User: The target is a peptidase S24/S26A/S26B/S26C domain-containing protein from Hyphomicrobiales.

Target sequence: MDEIRQRIRDAVDAKLTTYKDLSAAIGRNHAYVQQFVERGTPQELRQRDAETILGVIDGAGSRPAPRRGFAPVLVPGEQLVRGDRRLPVYAAARGGDGHVIVTFDPVEYVKMPTILESVRGGYGLLITGDSMVPAYWPGDTALIHPSLPAQRDTDVVLYHTPPEPKGGDEAMIKRLVGMSEREWTLQQYQPANIFKEFRADWPVCHRVVGKYNSR

Starting minibinder: MREFEGYRFLAEITVPKSSLEKLSDSGKELAYLAFNFMLDVIENGYKRGSLEFDGVILLVERNGDNVSSEIYASEEVEEEVLEEIEEIRELL

Computed backbone of the complex, before any changes:
Amino acid sequence: MDEIRQRIRDAVDAKLTTYKDLSAAIGRNHAYVQQFVERGTPQELRQRDAETILGVIDGAGSRPAPRRGFAPVLVPGEQLVRGDRRLPVYAAARGGDGHVIVTFDPVEYVKMPTILESVRGGYGLLITGDSMVPAYWPGDTALIHPSLPAQRDTDVVLYHTPPEPKGGDEAMIKRLVGMSEREWTLQQYQPANIFKEFRADWPVCHRVVGKYNSR
Amino acid sequence: MREFEGYRFLAEITVPKSSLEKLSDSGKELAYLAFNFMLDVIENGYKRGSLEFDGVILLVERNGDNVSSEIYASEEVEEEVLEEIEEIRELL
């Protein structure tokens, strides 16, 4: 397998992109890149197509992949300049049921903290609720590592991504005290509570690796 | 001490070789994170911050002109790492 086939396979296996999205990026049918990688047809890509694919792969951690019939989220230009790295900080708006809606755009940037320096997609989350007091106060900025595996006895941000309706980035921050194949066991402090949620309702778990206190 | 024309002496920094030689790769990573997190807190203008990773909690607090840190480890942390935590505290 040549270098570009391996790079495509590695990126798809890592969930940074899909064969479908890569095919769309070069204006081909959805199976084109998969056939190139898995079946060797065509034997070679056009140089322009190869360059486009590699550009998508190299940028996959910092922007959504383009898709047919999909409205991409545009990344502000300052996030595309990587020379003096800054950490985007998103705010959470109060949602229903004690959950929050995480903003699509950052509300501020901080100097890239060293613990997230090499982390693709690391971010800050401005805490707005009090359910985790005294561990997290409103106004604190949690430091989020999206690629670490879920681990008991850590703080996490869970994202709700139901098939319907379109809810955006509904989330909650809790202490993960246990988990099974089907359920998260979660803890908050105000009010004190240990409760369970289905993993199918909260399929995305990002680890909290630190915080900056507001005061 | 050598003199360099057009330069003035600012500081000498000395660290015991034995302290540096005791650190494992994990201990060096922890020392790197601890030192830089103190700077991260200062440069971002915060009074306090913390990291929690791999059974270790690092707390940083700025009080006026002083920056202090505390390191805690869970009981699951290997004894070698606990010894390294003590060496790291001496460096900070």

Reply: All structures and binding outcomes here are computed predictions, not assay measurements.

User: What does Y to F at binder position 46 do?

Reply: It is predicted to be tolerated, with no real change, so the starting sequence remains the working design. Either ring rests against target Y212 from this loop position, suggesting that the hydroxyl adds little here.

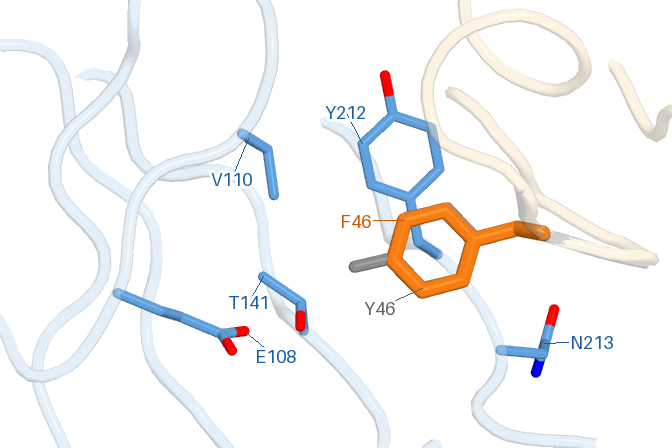
Y to F at position 46, with the old side chain gray, the new one orange, and target residues including T141 and Y212 blue. Dashes in these pictures mark polar contacts in a single prediction; the text follows the consensus of the predictions, so the two can differ.

User: What about L to Y at position 33 with L to I at position 51?

Reply: The calculation is indifferent, and neither is kept. Binder Y33, in the second helix, still meets target T114 and I115. Binder I51, in the second strand, retains target I115 and adds G210. The binder shifts, however, and its E52 loses a salt bridge to target R175 while moving away from the like-charged D155, so gains and losses may cancel.

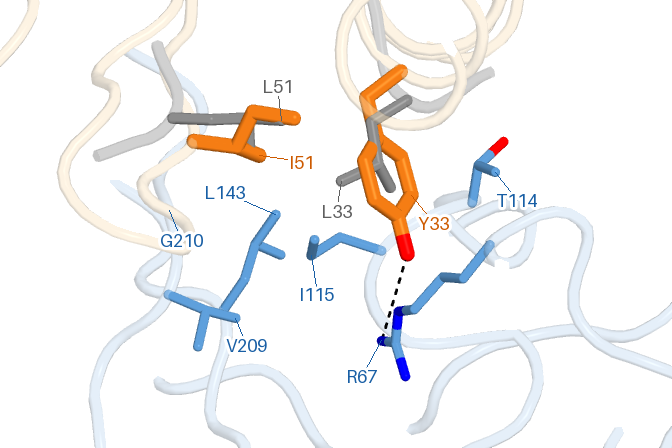
L to Y at position 33 and L to I at position 51, with target T114, I115 and G210.

User: And D to S at position 40 with Y to W at position 46?

Reply: That is a large predicted loss, leaving no reliable model of the complex. Binder D40, in the second helix, normally lies against target P113 and hydrogen bonds to both backbone and side chain of T114. Serine may be too short for this, or tryptophan too bulky beside target Y212.

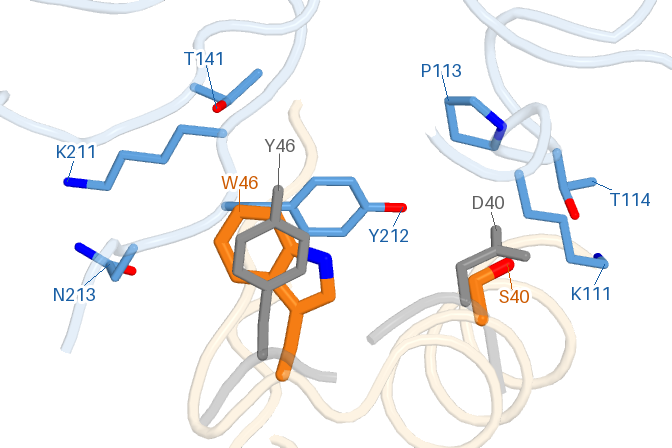
D to S at position 40 and Y to W at position 46, with target P113, T114 and Y212.

User: The next step pairs N to S at position 44 with F to R at position 53.

Reply: The pair is predicted to be tolerated, without benefit, and is left behind. Binder N44 touches target V110 and K111 and hydrogen bonds to the K111 backbone and Y212, whereas serine only touches Y212. Binder R53 gives up the phenylalanine's contact with target I115, and binder Y32 and L33 disengage as the complex shifts. New hydrogen bonds from binder Y46 to target T141 and R215 may compensate.

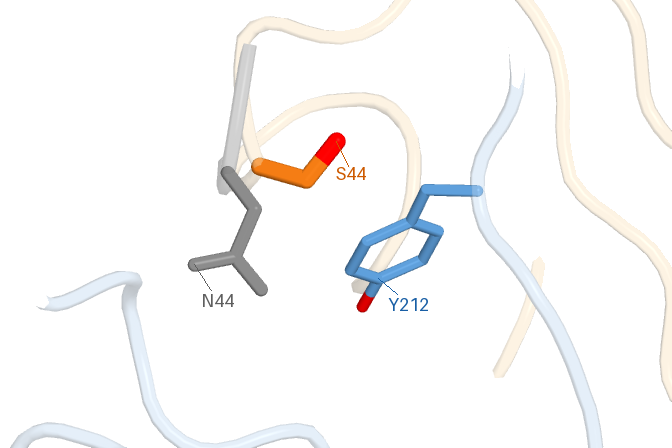
N to S at position 44, with target Y212.

User: How about D to E at position 40 with G to S at position 49?

Reply: The calculation strongly disfavors this and cannot place the binder with confidence. The longer glutamate may misalign the hydrogen bonds to target T114. Alternatively, serine may crowd the second strand, where binder G49 just grazes target K211, Y212 and N213.

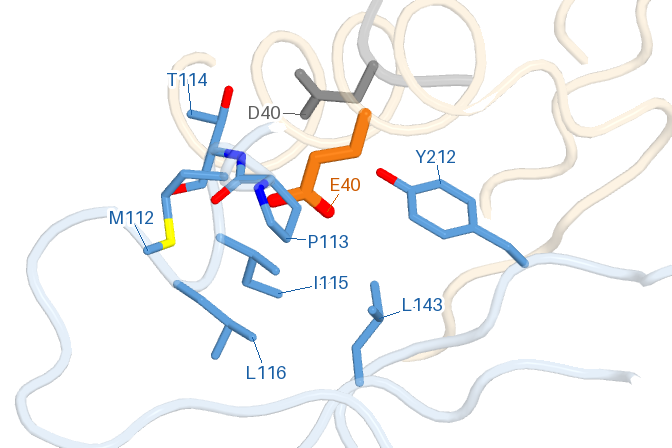
D to E at position 40, with target P113, T114 and I115.

User: What does L to K at position 51 do alone?

Reply: It is predicted to be severely damaging, with no dependable bound arrangement. The leucine sits against target I115, so lysine probably brings a charge into a hydrophobic patch that cannot satisfy it.

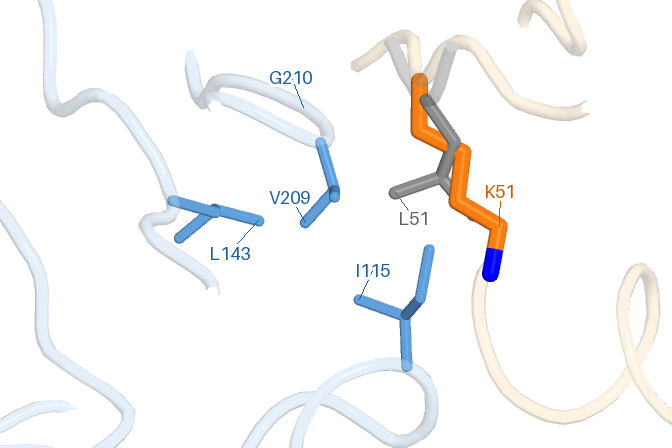
L to K at position 51, with target I115, L143 and V209.

User: And G to A at position 49?

Reply: This is a predicted loss. The added methyl group contacts target Y212, but neighboring binder R48 loses its hydrogen bond to the backbone of target R215. Even a small side chain may keep the strand from settling closely.

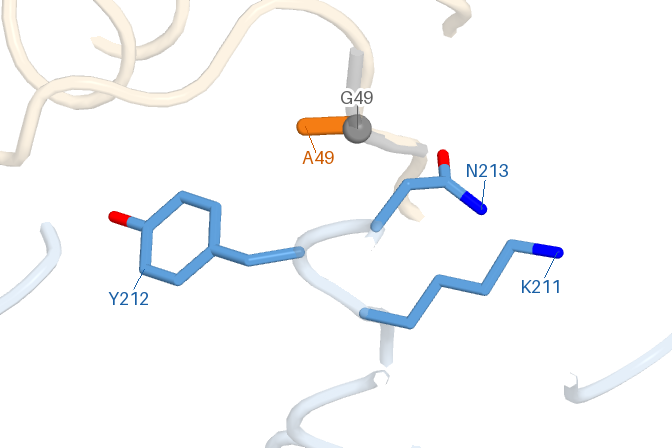
G to A at position 49, with target K211, Y212 and N213.

User: What follows from Y to F at position 32 with N to F at position 44?

Reply: A large predicted loss follows, and the binder's placement becomes uncertain. Binder Y32 originally leans on target T114, while binder N44 hydrogen bonds to target K211 and Y212. Since the S44 variant manages without those bonds, phenylalanine's bulk at 44 is a plausible cause, though neither substitution is isolated.

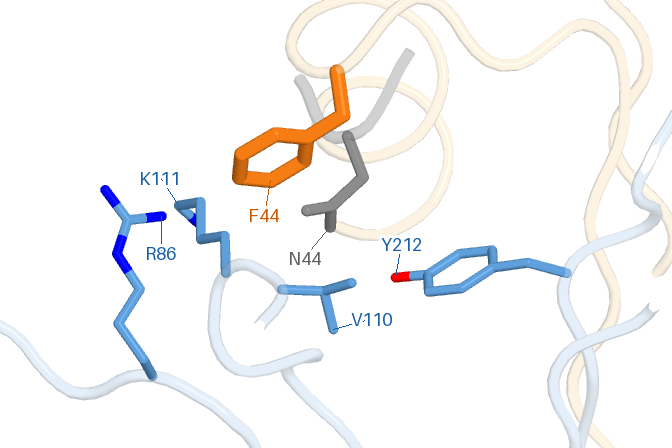
N to F at position 44, with target V110, K111 and Y212.

User: What about G to D at position 49?

Reply: It is heavily disfavored by the calculation, and no trustworthy complex emerges. Where glycine skims target K211 through N213, aspartate adds both volume and a charge that is costly to bury. Alanine's milder loss also fits a shortage of room.

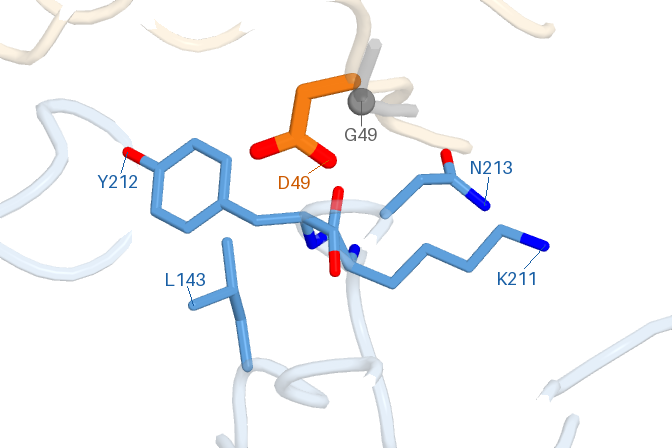
G to D at position 49, with target L143, K211, Y212 and N213.

User: This step combines S to D at position 50 with E to D at position 52.

Reply: Together they are predicted to be very damaging, leaving the binding geometry unresolved. Binder S50 and E52 pair backbone to backbone with target K211 and V209, and E52 forms the salt bridge to target R175. Aspartate generally suits strands poorly, so two may undermine the pairing, and the extra negative charge may repel target D155.

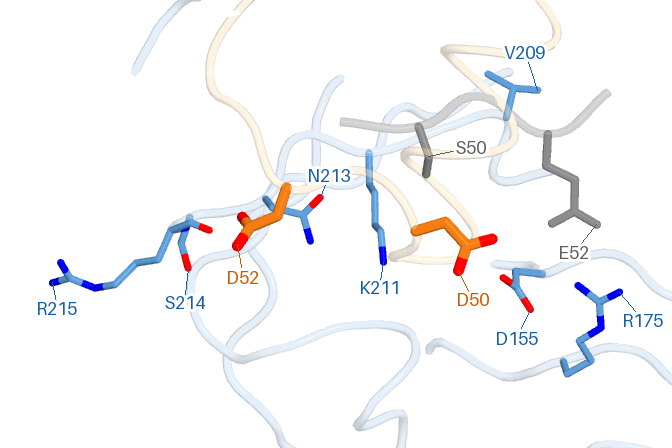
S to D at position 50 and E to D at position 52, with target D155, R175, V209 and K211.

User: And S to F at position 50 with E to N at position 52?

Reply: The predicted outcome is essentially unchanged, so the working design stands. Both backbone bonds survive, and binder F50 lies against target G210 and K211. Binder N52 drops both the attraction to target R175 and the repulsion from D155, while a shift takes binder Y32 and L33 off target T114. The salt bridge appears dispensable here.

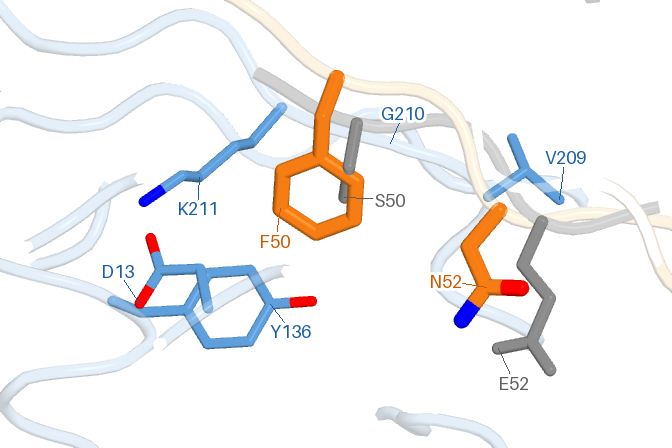
S to F at position 50 and E to N at position 52, with target V209, G210 and K211.

User: How does G to A at position 49 fare with L to F at position 51?

Reply: The predicted loss is large, with no convincing docked structure. Alanine alone costs less, so phenylalanine seems to add harm, perhaps because its ring cannot fit where leucine meets target I115.

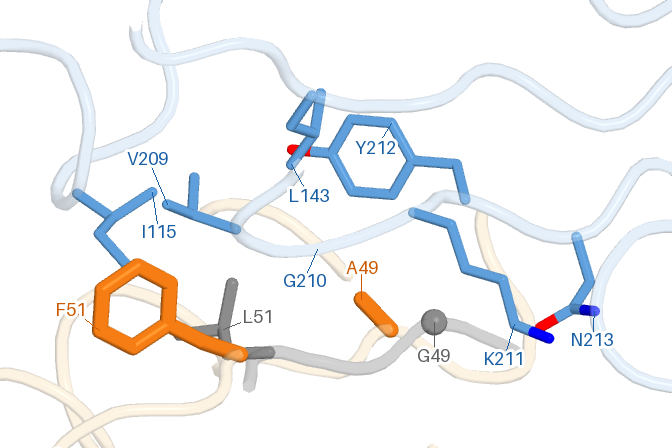
G to A at position 49 and L to F at position 51, with target I115, L143 and Y212.

User: What about D to L at position 25 with S to T at position 50?

Reply: This is predicted to be advantageous, and both substitutions enter the working design. Binder T50 keeps the backbone bond to target K211 and now also nestles against that residue. Threonine's branched side chain suits strands, which may help. The binder shifts, separating its L33 from target T114 and I115 and its E43 from target K211. Position 25, in the first helix, has no consistent target contact before or after, but the gain cannot be assigned to either substitution alone.

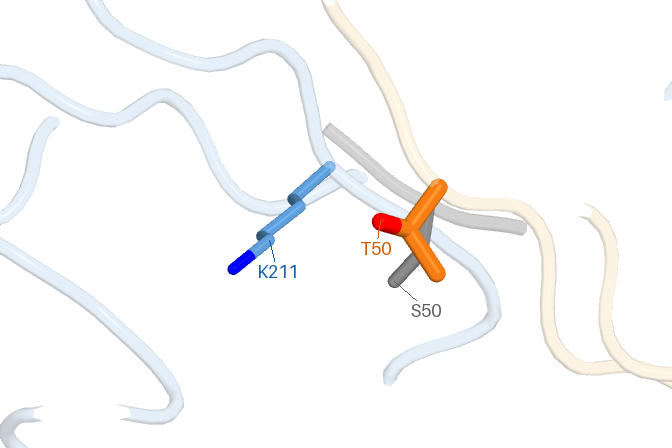
S to T at position 50, with target K211.

User: On that background, what does Y to F at position 46 do?

Reply: It gives a predicted gain and joins the working design. Binder Y46 here touches target Y212 and R215 and hydrogen bonds to the latter, while phenylalanine keeps only Y212. As the binder resettles, its L33 regains target T114 and its E43 regains target K111. Removing the hydroxyl may let the helix recover these contacts. The starting design already has them, which could explain why the same substitution is neutral there.

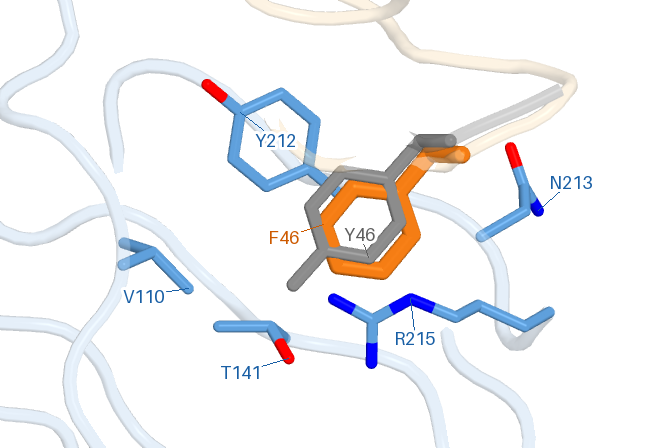
Y to F at position 46, with target Y212 and R215.

User: And E to Q at position 29?

Reply: The calculation disfavors it, so it is dropped. Binder E29, in the second helix, has no stable target contact, whereas glutamine brushes target F70 and A71. The binder moves, its F53 gaining target F70 and its L33 losing target T114. These contacts do not clearly explain the loss.

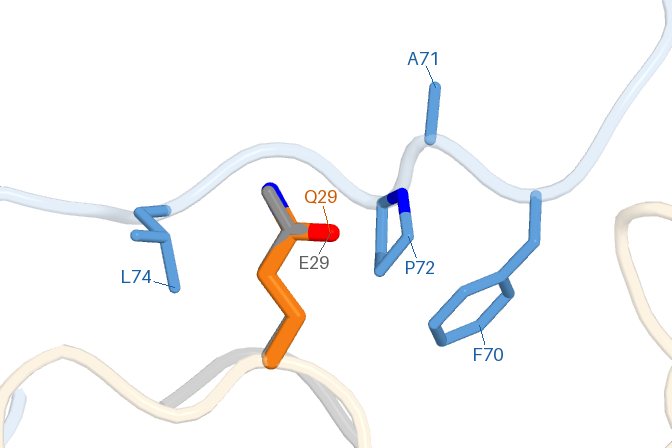
E to Q at position 29, with target F70 and A71.

User: Which design is best overall, and what does this target want?

Reply: The best carries D to L at position 25, Y to F at position 46 and S to T at position 50. It is a large predicted gain over the start, with a confidently modelled interface.

Its sequence: MREFEGYRFLAEITVPKSSLEKLSLSGKELAYLAFNFMLDVIENGFKRGTLEFDGVILLVERNGDNVSSEIYASEEVEEEVLEEIEEIRELL

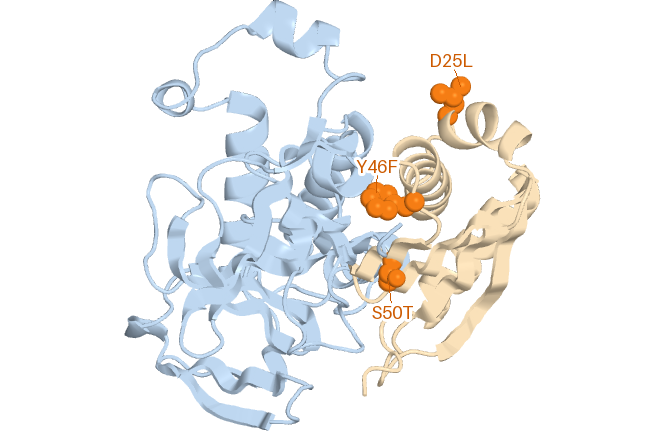
The final complex, with the target pale blue, the binder pale orange and the substituted side chains as orange spheres.

The predictions favor a binder strand whose R48, T50 and E52 pair with the backbone of target N213, K211 and V209. Along it they prefer glycine at 49 and an aliphatic residue at 51, leucine or isoleucine, against target I115. Threonine at 50 is favored in company with leucine at 25.

They also favor a helix that presents D40 to target T114, supported by binder Y32, L33 and N36, while the hydrophobic binder residues F37, V41 and F46 gather around target Y212. Binder positions 44, 52 and 53 allow some variation in the pairs examined.

The calculations argue against a side chain at 49, lysine or phenylalanine at 51, and glutamine at 29. On the weaker evidence of paired substitutions, they also discourage replacing D40, adding bulk at 44 or 46, and placing aspartates at 50 and 52.